Side-chain replacements in a minibinder for a DUF721 domain-containing protein

The target is a DUF721 domain-containing protein from the Terrabacteria group, and the sequence used here may be one domain of it. The site is a mostly helical surface bordered by loops, where leucines and an isoleucine lie among charged residues. All structures and binding outcomes described here are computed, and none has been measured.

Target sequence: MDKLGKVLPRVLARQPNNRQIAELRIRLAFLELMGPQLATNFQEITVRGGTLAVATDNPALAHQLRLDAGGLISRLNAMVLPRPVRALKVRSGRGRAAGP

Starting binder, 86 residues: SEEEELEEAVRELERFEGYEGGSEEEEREFRRAVLRALELLRRRAPGVLRRELRRAAELVRRSPAALQVGRDFALSAYENIRAAAQ

The starting binder meets the target mainly through its third and fourth helices. Its Leu59, Val69 and Phe73 cover a hydrophobic patch made of target Ile21, Leu24, Leu28 and Leu31, while its Arg55 and Asp72 form salt bridges with target Glu32 and Arg27, respectively. Every replacement is made in the binder and compared with the working design, meaning the best one so far.

The first design changes serine 63 to asparagine, and its predicted affinity declines. Ser63 sits in the loop between the third and fourth helices, just grazing target Ala39. The variant cannot be placed on the target with confidence, so its contacts offer no explanation. The starting binder remains the working design.

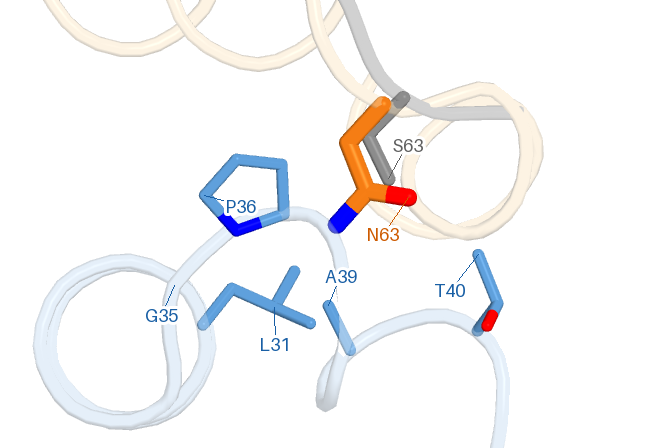
Serine 63 to asparagine, overlaid on the earlier pose near target Leu31, Pro36 and Ala39, with the old side chain gray, the new one orange and target residues blue. Each close-up shows one of several predicted models, with close polar atoms joined by dashes; only those that persist from model to model count as bonds in the text.

With glutamate 52 to lysine and arginine 62 to glutamate, predicted binding trails that of the working design. In the third helix, Glu52 lies against target Arg25 and Arg62 brushes target Pro36. No reliable pose emerges for the variant. A lysine could be repelled by Arg25, but either charge reversal may be responsible, and neither is kept.

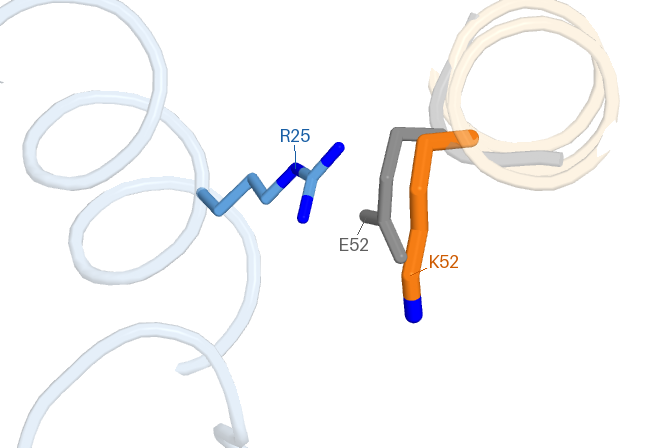
Glutamate 52 to lysine beside target Arg25, superimposed on the earlier pose.

For alanine 56 to arginine with leucine 59 to tyrosine, modelled binding probably deteriorates. Ala56 has only a light contact with target Leu28, whereas Leu59, a turn further along the third helix, rests on target Leu28, Leu31 and Glu32. The variant's placement is uncertain. Larger, more polar side chains may fit poorly over these leucines, and the pair is dropped.

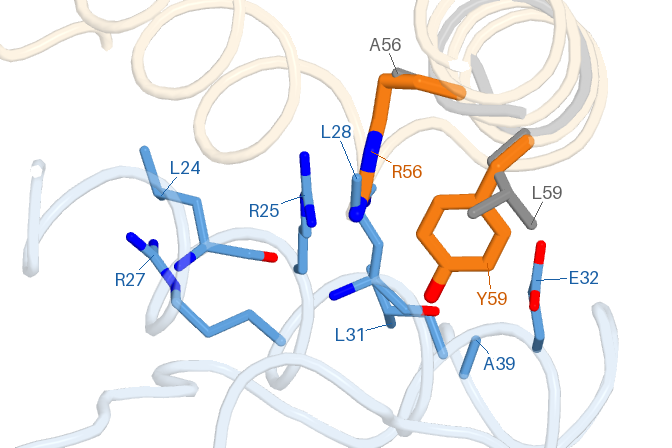
Alanine 56 to arginine and leucine 59 to tyrosine, overlaid on the earlier pose around target Leu28, Leu31 and Glu32.

For aspartate 72 to glutamate, we'd expect stronger binding than the working design's. This fourth-helix position keeps its salt bridge to target Arg27 and now also packs against target Leu24. The extra methylene seems to supply nonpolar contact while preserving the charge pair. Elsewhere, binder Ser63 settles against target Pro36 and binder Asn80 against target Gln15. This becomes the working design.

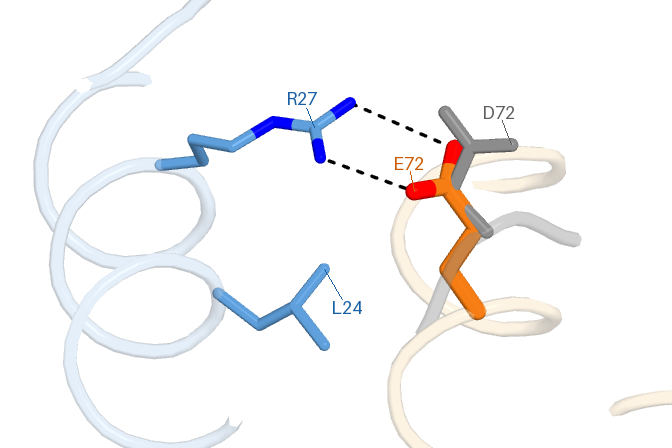
Aspartate 72 to glutamate with target Leu24 and Arg27.

There is reason to expect that serine 63 to glycine with alanine 65 to valine makes binding much weaker. Ser63 lies on target Pro36, and Ala65, early in the fourth helix, on target Ala39. The variant finds no dependable pose. Glycine might loosen the loop, or the branched valine might crowd a close contact. Both are discarded.

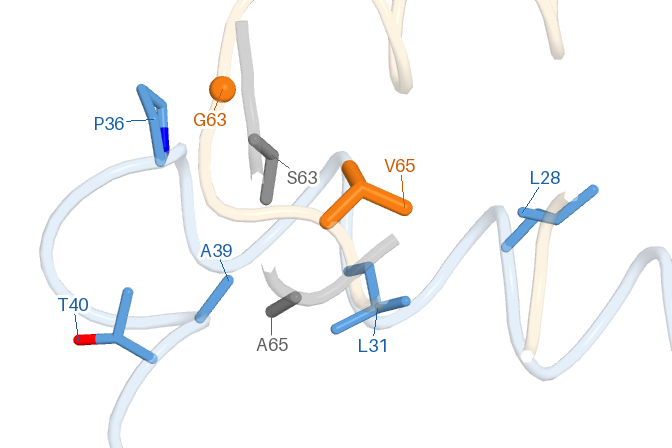
Serine 63 to glycine and alanine 65 to valine, set on the earlier pose near target Pro36, Ala39 and Thr40.

For serine 63 to asparagine with glycine 70 to alanine, predicted affinity improves greatly. Asn63 retains the contact with target Pro36 and adds a hydrogen bond to the backbone of target Leu31, while binder Ala65 gains contact with target Thr40. Ala70 only skims target Leu28, as glycine did, but may steady the fourth helix because alanine favors helical structure. Asn63 alone fared worse in the starting binder, so any benefit from it appears to depend on Ala70, Glu72 or both. The pair enters the working design.

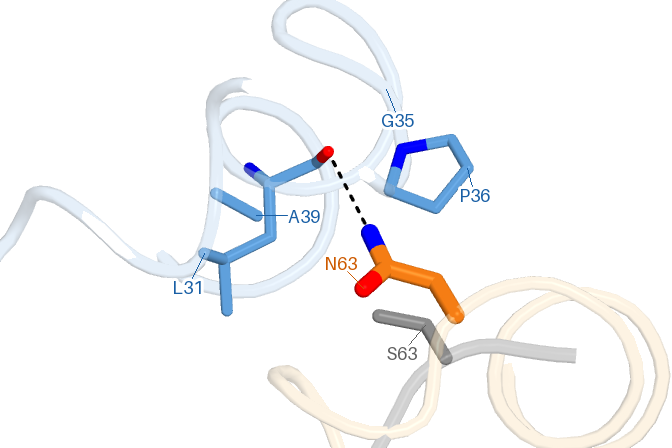
Serine 63 to asparagine with target Leu31, Gly35, Pro36 and Ala39.

With alanine 66 to leucine and glutamate 72 to leucine, predicted binding falls far behind the working design's. Ala66, in the fourth helix, lightly touches target Leu28 and Leu31, and Glu72 engages target Leu24 and Arg27. The new pose is unresolved. Leucine cannot form the salt bridge to Arg27, and it may also be too bulky at 66. Neither replacement is retained.

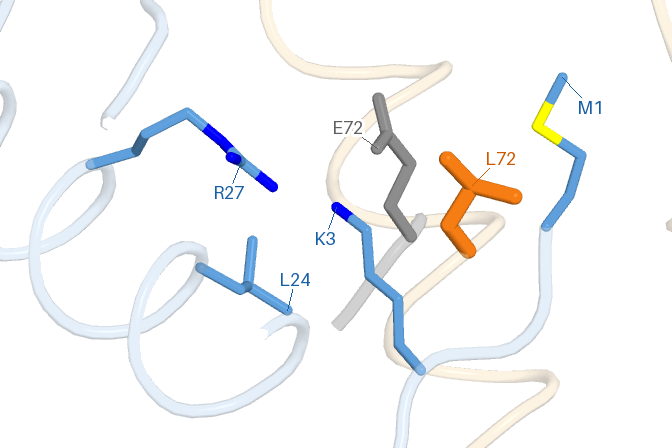
Glutamate 72 to leucine near target Leu24 and Arg27.

For leucine 59 to histidine with asparagine 80 to glutamine, modelled binding probably deteriorates sharply. His59 preserves leucine's packing on target Leu28 and Glu32 and even adds a hydrogen bond to Glu32. Late in the fourth helix, however, Asn80's hydrogen bonds to target Asn17 and Asn18 give way to faint contacts with those residues and Ile21. The longer amide may be misaligned, or histidine may be too polar beside Leu28. The working design stands.

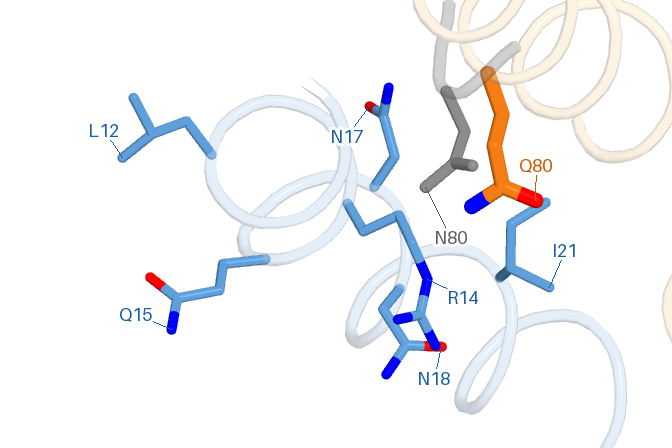
Asparagine 80 to glutamine near target Gln15, Asn17, Asn18 and Ile21.

For serine 76 to threonine with alanine 77 to proline, we'd expect much weaker binding than the working design's. The pose shifts, and Thr76 rests on target Gln20 and Ile21 without the backbone hydrogen bond that Ser76 made to target Asn17. Pro77 has no consistent target contact, where alanine grazed Ile21. Proline lacks a backbone NH and plausibly distorts the fourth helix, though threonine may contribute too. Both are set aside.

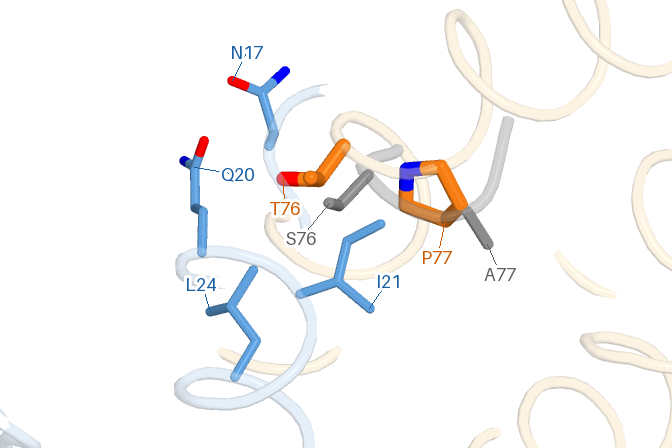
Serine 76 to threonine and alanine 77 to proline with target Asn17, Gln20, Ile21 and Leu24.

There is reason to expect that glutamate 52 to arginine makes binding far weaker. In the working design, Glu52 both packs against target Arg25 and forms a salt bridge with it. Arginine keeps the packing but brings positive charges together. Repulsion is the likely cause, consistent with the earlier design containing lysine here. Glu52 stays.

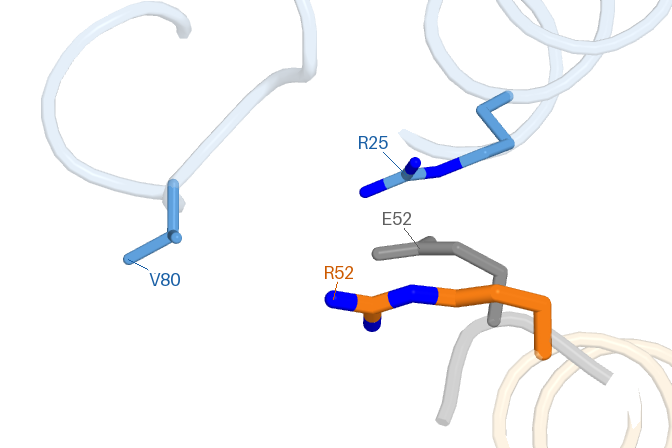
Glutamate 52 to arginine with target Arg25 and Val80.

For glutamate 52 to glutamine with arginine 62 to methionine, predicted affinity holds roughly steady. Gln52 still lies against target Arg25, without the salt bridge. Met62 gives up the salt bridge that Arg62 now makes to target Glu32 and merely brushes target Pro36. These bridges therefore look dispensable, which suggests that Arg52 suffered more from repulsion than from the lost pairing. The working design is unchanged.

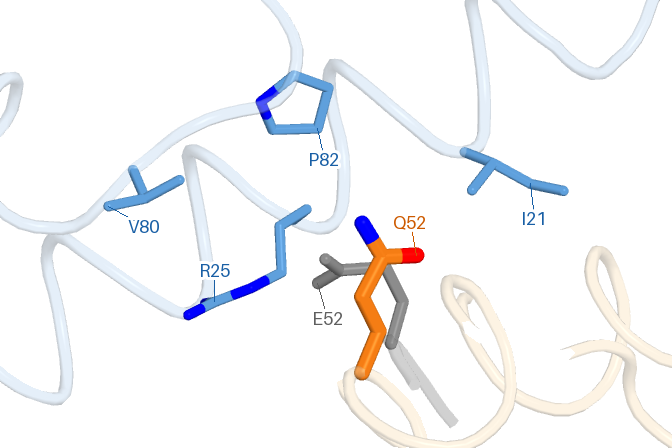
Glutamate 52 to glutamine near target Ile21, Arg25 and Val80.

With leucine 59 to phenylalanine and valine 69 to glutamate, predicted binding trails the working design's by a wide margin. Leu59 covers target Leu28 and Glu32, while Val69, in the fourth helix, sits against target Arg27, Leu28 and Leu31. The variant has no convincing placement. Burying a carboxylate among leucines could be costly even with Arg27 nearby, and phenylalanine may add crowding. Neither goes forward.

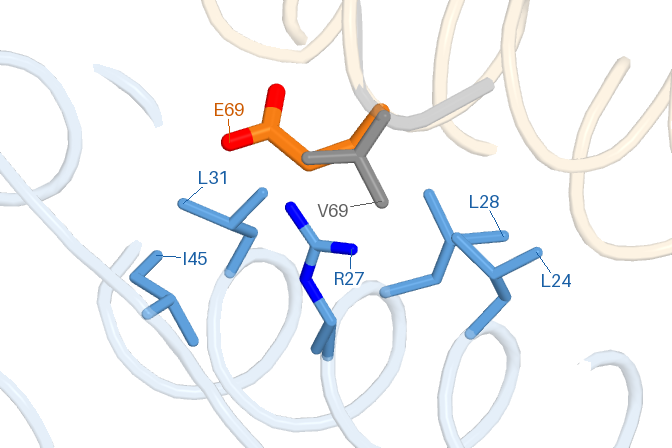
Valine 69 to glutamate, overlaid on the earlier pose near target Arg27, Leu28 and Leu31.

For alanine 70 to leucine, modelled binding probably deteriorates severely. Ala70 makes only glancing contact with target Leu28, and the leucine variant cannot be positioned reliably. Light contact evidently need not mean spare room, and a larger side chain may disrupt how the fourth helix sits. Alanine is kept.

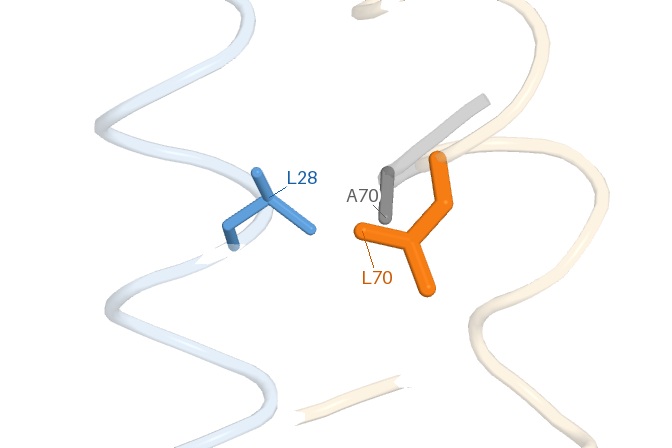
Alanine 70 to leucine beside target Leu28.

For alanine 70 to phenylalanine, we'd expect weaker binding than the working design's. The ring packs on target Ile21, Leu24 and Leu28, more than alanine reaches, but the binder adopts a different pose. Together with the leucine result, this suggests that the established arrangement needs a small residue at 70. Alanine again stays.

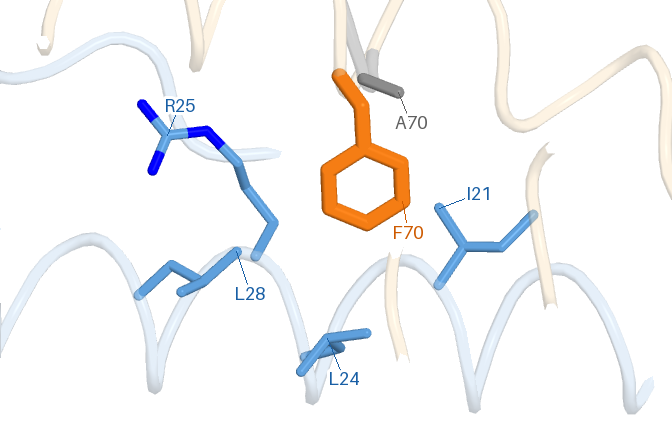
Alanine 70 to phenylalanine with target Ile21, Leu24, Arg25 and Leu28, the old binder superimposed on the new pose.

There is reason to expect that alanine 56 to aspartate with alanine 66 to proline makes binding much weaker. Both alanines sit at the edge of contact with target Leu28, and Ala66 also with target Leu31. The variant's pose is undetermined. Aspartate would put charge beside a hydrophobic surface, and proline could disturb the fourth helix near its start. The pair is dropped.

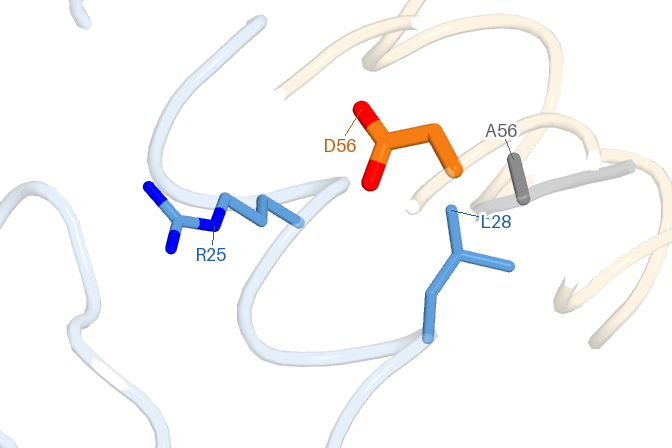
Alanine 56 to aspartate, placed on the earlier pose near target Arg25 and Leu28.

For glutamate 52 to tryptophan with serine 76 to alanine, predicted affinity improves. Trp52 trades the salt bridge for broad packing across target Arg25, Leu28 and Val80, a surface that should suit a large, neutral ring. Ala76 keeps the backbone hydrogen bond to target Asn17 and adds packing on target Gln20 and Ile21. Binder Leu49 and Leu59 gain contact with target Ile21 and Leu31, respectively, while binder Glu72 loses touch with target Leu24. Either replacement could account for the gain, and both join the working design.

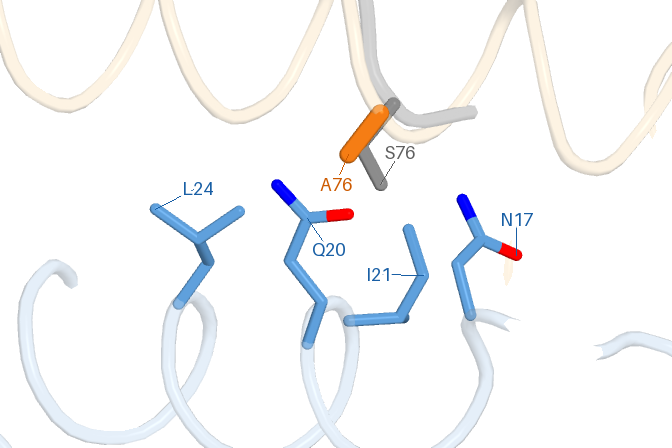
Serine 76 to alanine with target Asn17, Gln20, Ile21 and Leu24.

With alanine 56 to leucine and phenylalanine 73 to histidine, predicted binding lags far behind the working design's. Ala56 grazes target Leu28, and Phe73, in the fourth helix, spans target Ile21, Leu24 and Leu28. No trustworthy pose is found. A smaller, polar ring would likely cover this patch poorly, and leucine may not fit at 56. Neither is adopted.

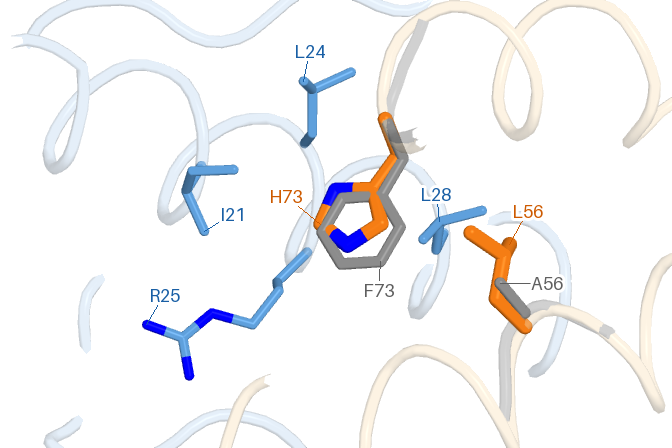
Alanine 56 to leucine and phenylalanine 73 to histidine, overlaid on the earlier pose near target Ile21, Leu24 and Leu28.

For arginine 55 to phenylalanine, modelled binding probably stays about the same. This third-helix position exchanges its salt bridge with target Glu32 for packing on target Leu28, Ala29, Glu32 and Met79. Binder Glu72 and Asn80 pick up target Leu24 and Ile21, respectively, but binder Leu49 loses target Ile21 and binder Ala65 loses target Thr40. The gains and losses appear to cancel, and Arg55 is retained.

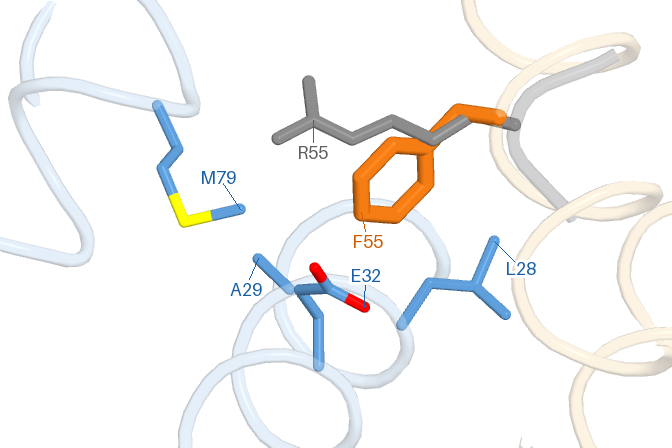
Arginine 55 to phenylalanine with target Leu28, Ala29, Glu32 and Met79.

The best design overall carries glutamate 52 to tryptophan, serine 63 to asparagine, glycine 70 to alanine, aspartate 72 to glutamate and serine 76 to alanine. It is predicted to bind far better than the starting binder, and its interface is modelled with confidence.

Final binder: SEEEELEEAVRELERFEGYEGGSEEEEREFRRAVLRALELLRRRAPGVLRRWLRRAAELVRRNPAALQVAREFALAAYENIRAAAQ

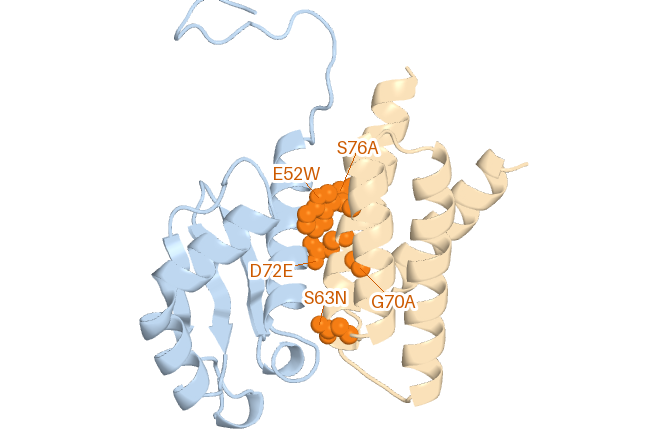
The whole final complex, with the target pale blue, the binder pale orange and the side chains that differ from the start as orange spheres.

Against this target, the predictions favor hydrophobic cover over Ile21, Leu24, Leu28 and Leu31, supplied by binder Leu59, Val69 and Phe73 and extended by Leu49, Trp52 and Ala76. Around that core, they favor binder Glu72 paired with target Arg27, Asn63 bonded to the backbone of target Leu31 (in the company of Ala70 and Glu72), and Asn80 bonded to target Gln15, Asn17 and Asn18. Binder position 55 accepts either an arginine paired with target Glu32 or a phenylalanine packed there.

The predictions disfavor positive charge at binder position 52, beside target Arg25, and bulky residues at 70. Less certainly, because these replacements came in pairs, they favor keeping alanine at binder positions 56, 65 and 66, avoiding polar or charged side chains at 59, 69 and 73, and keeping proline out of the fourth helix.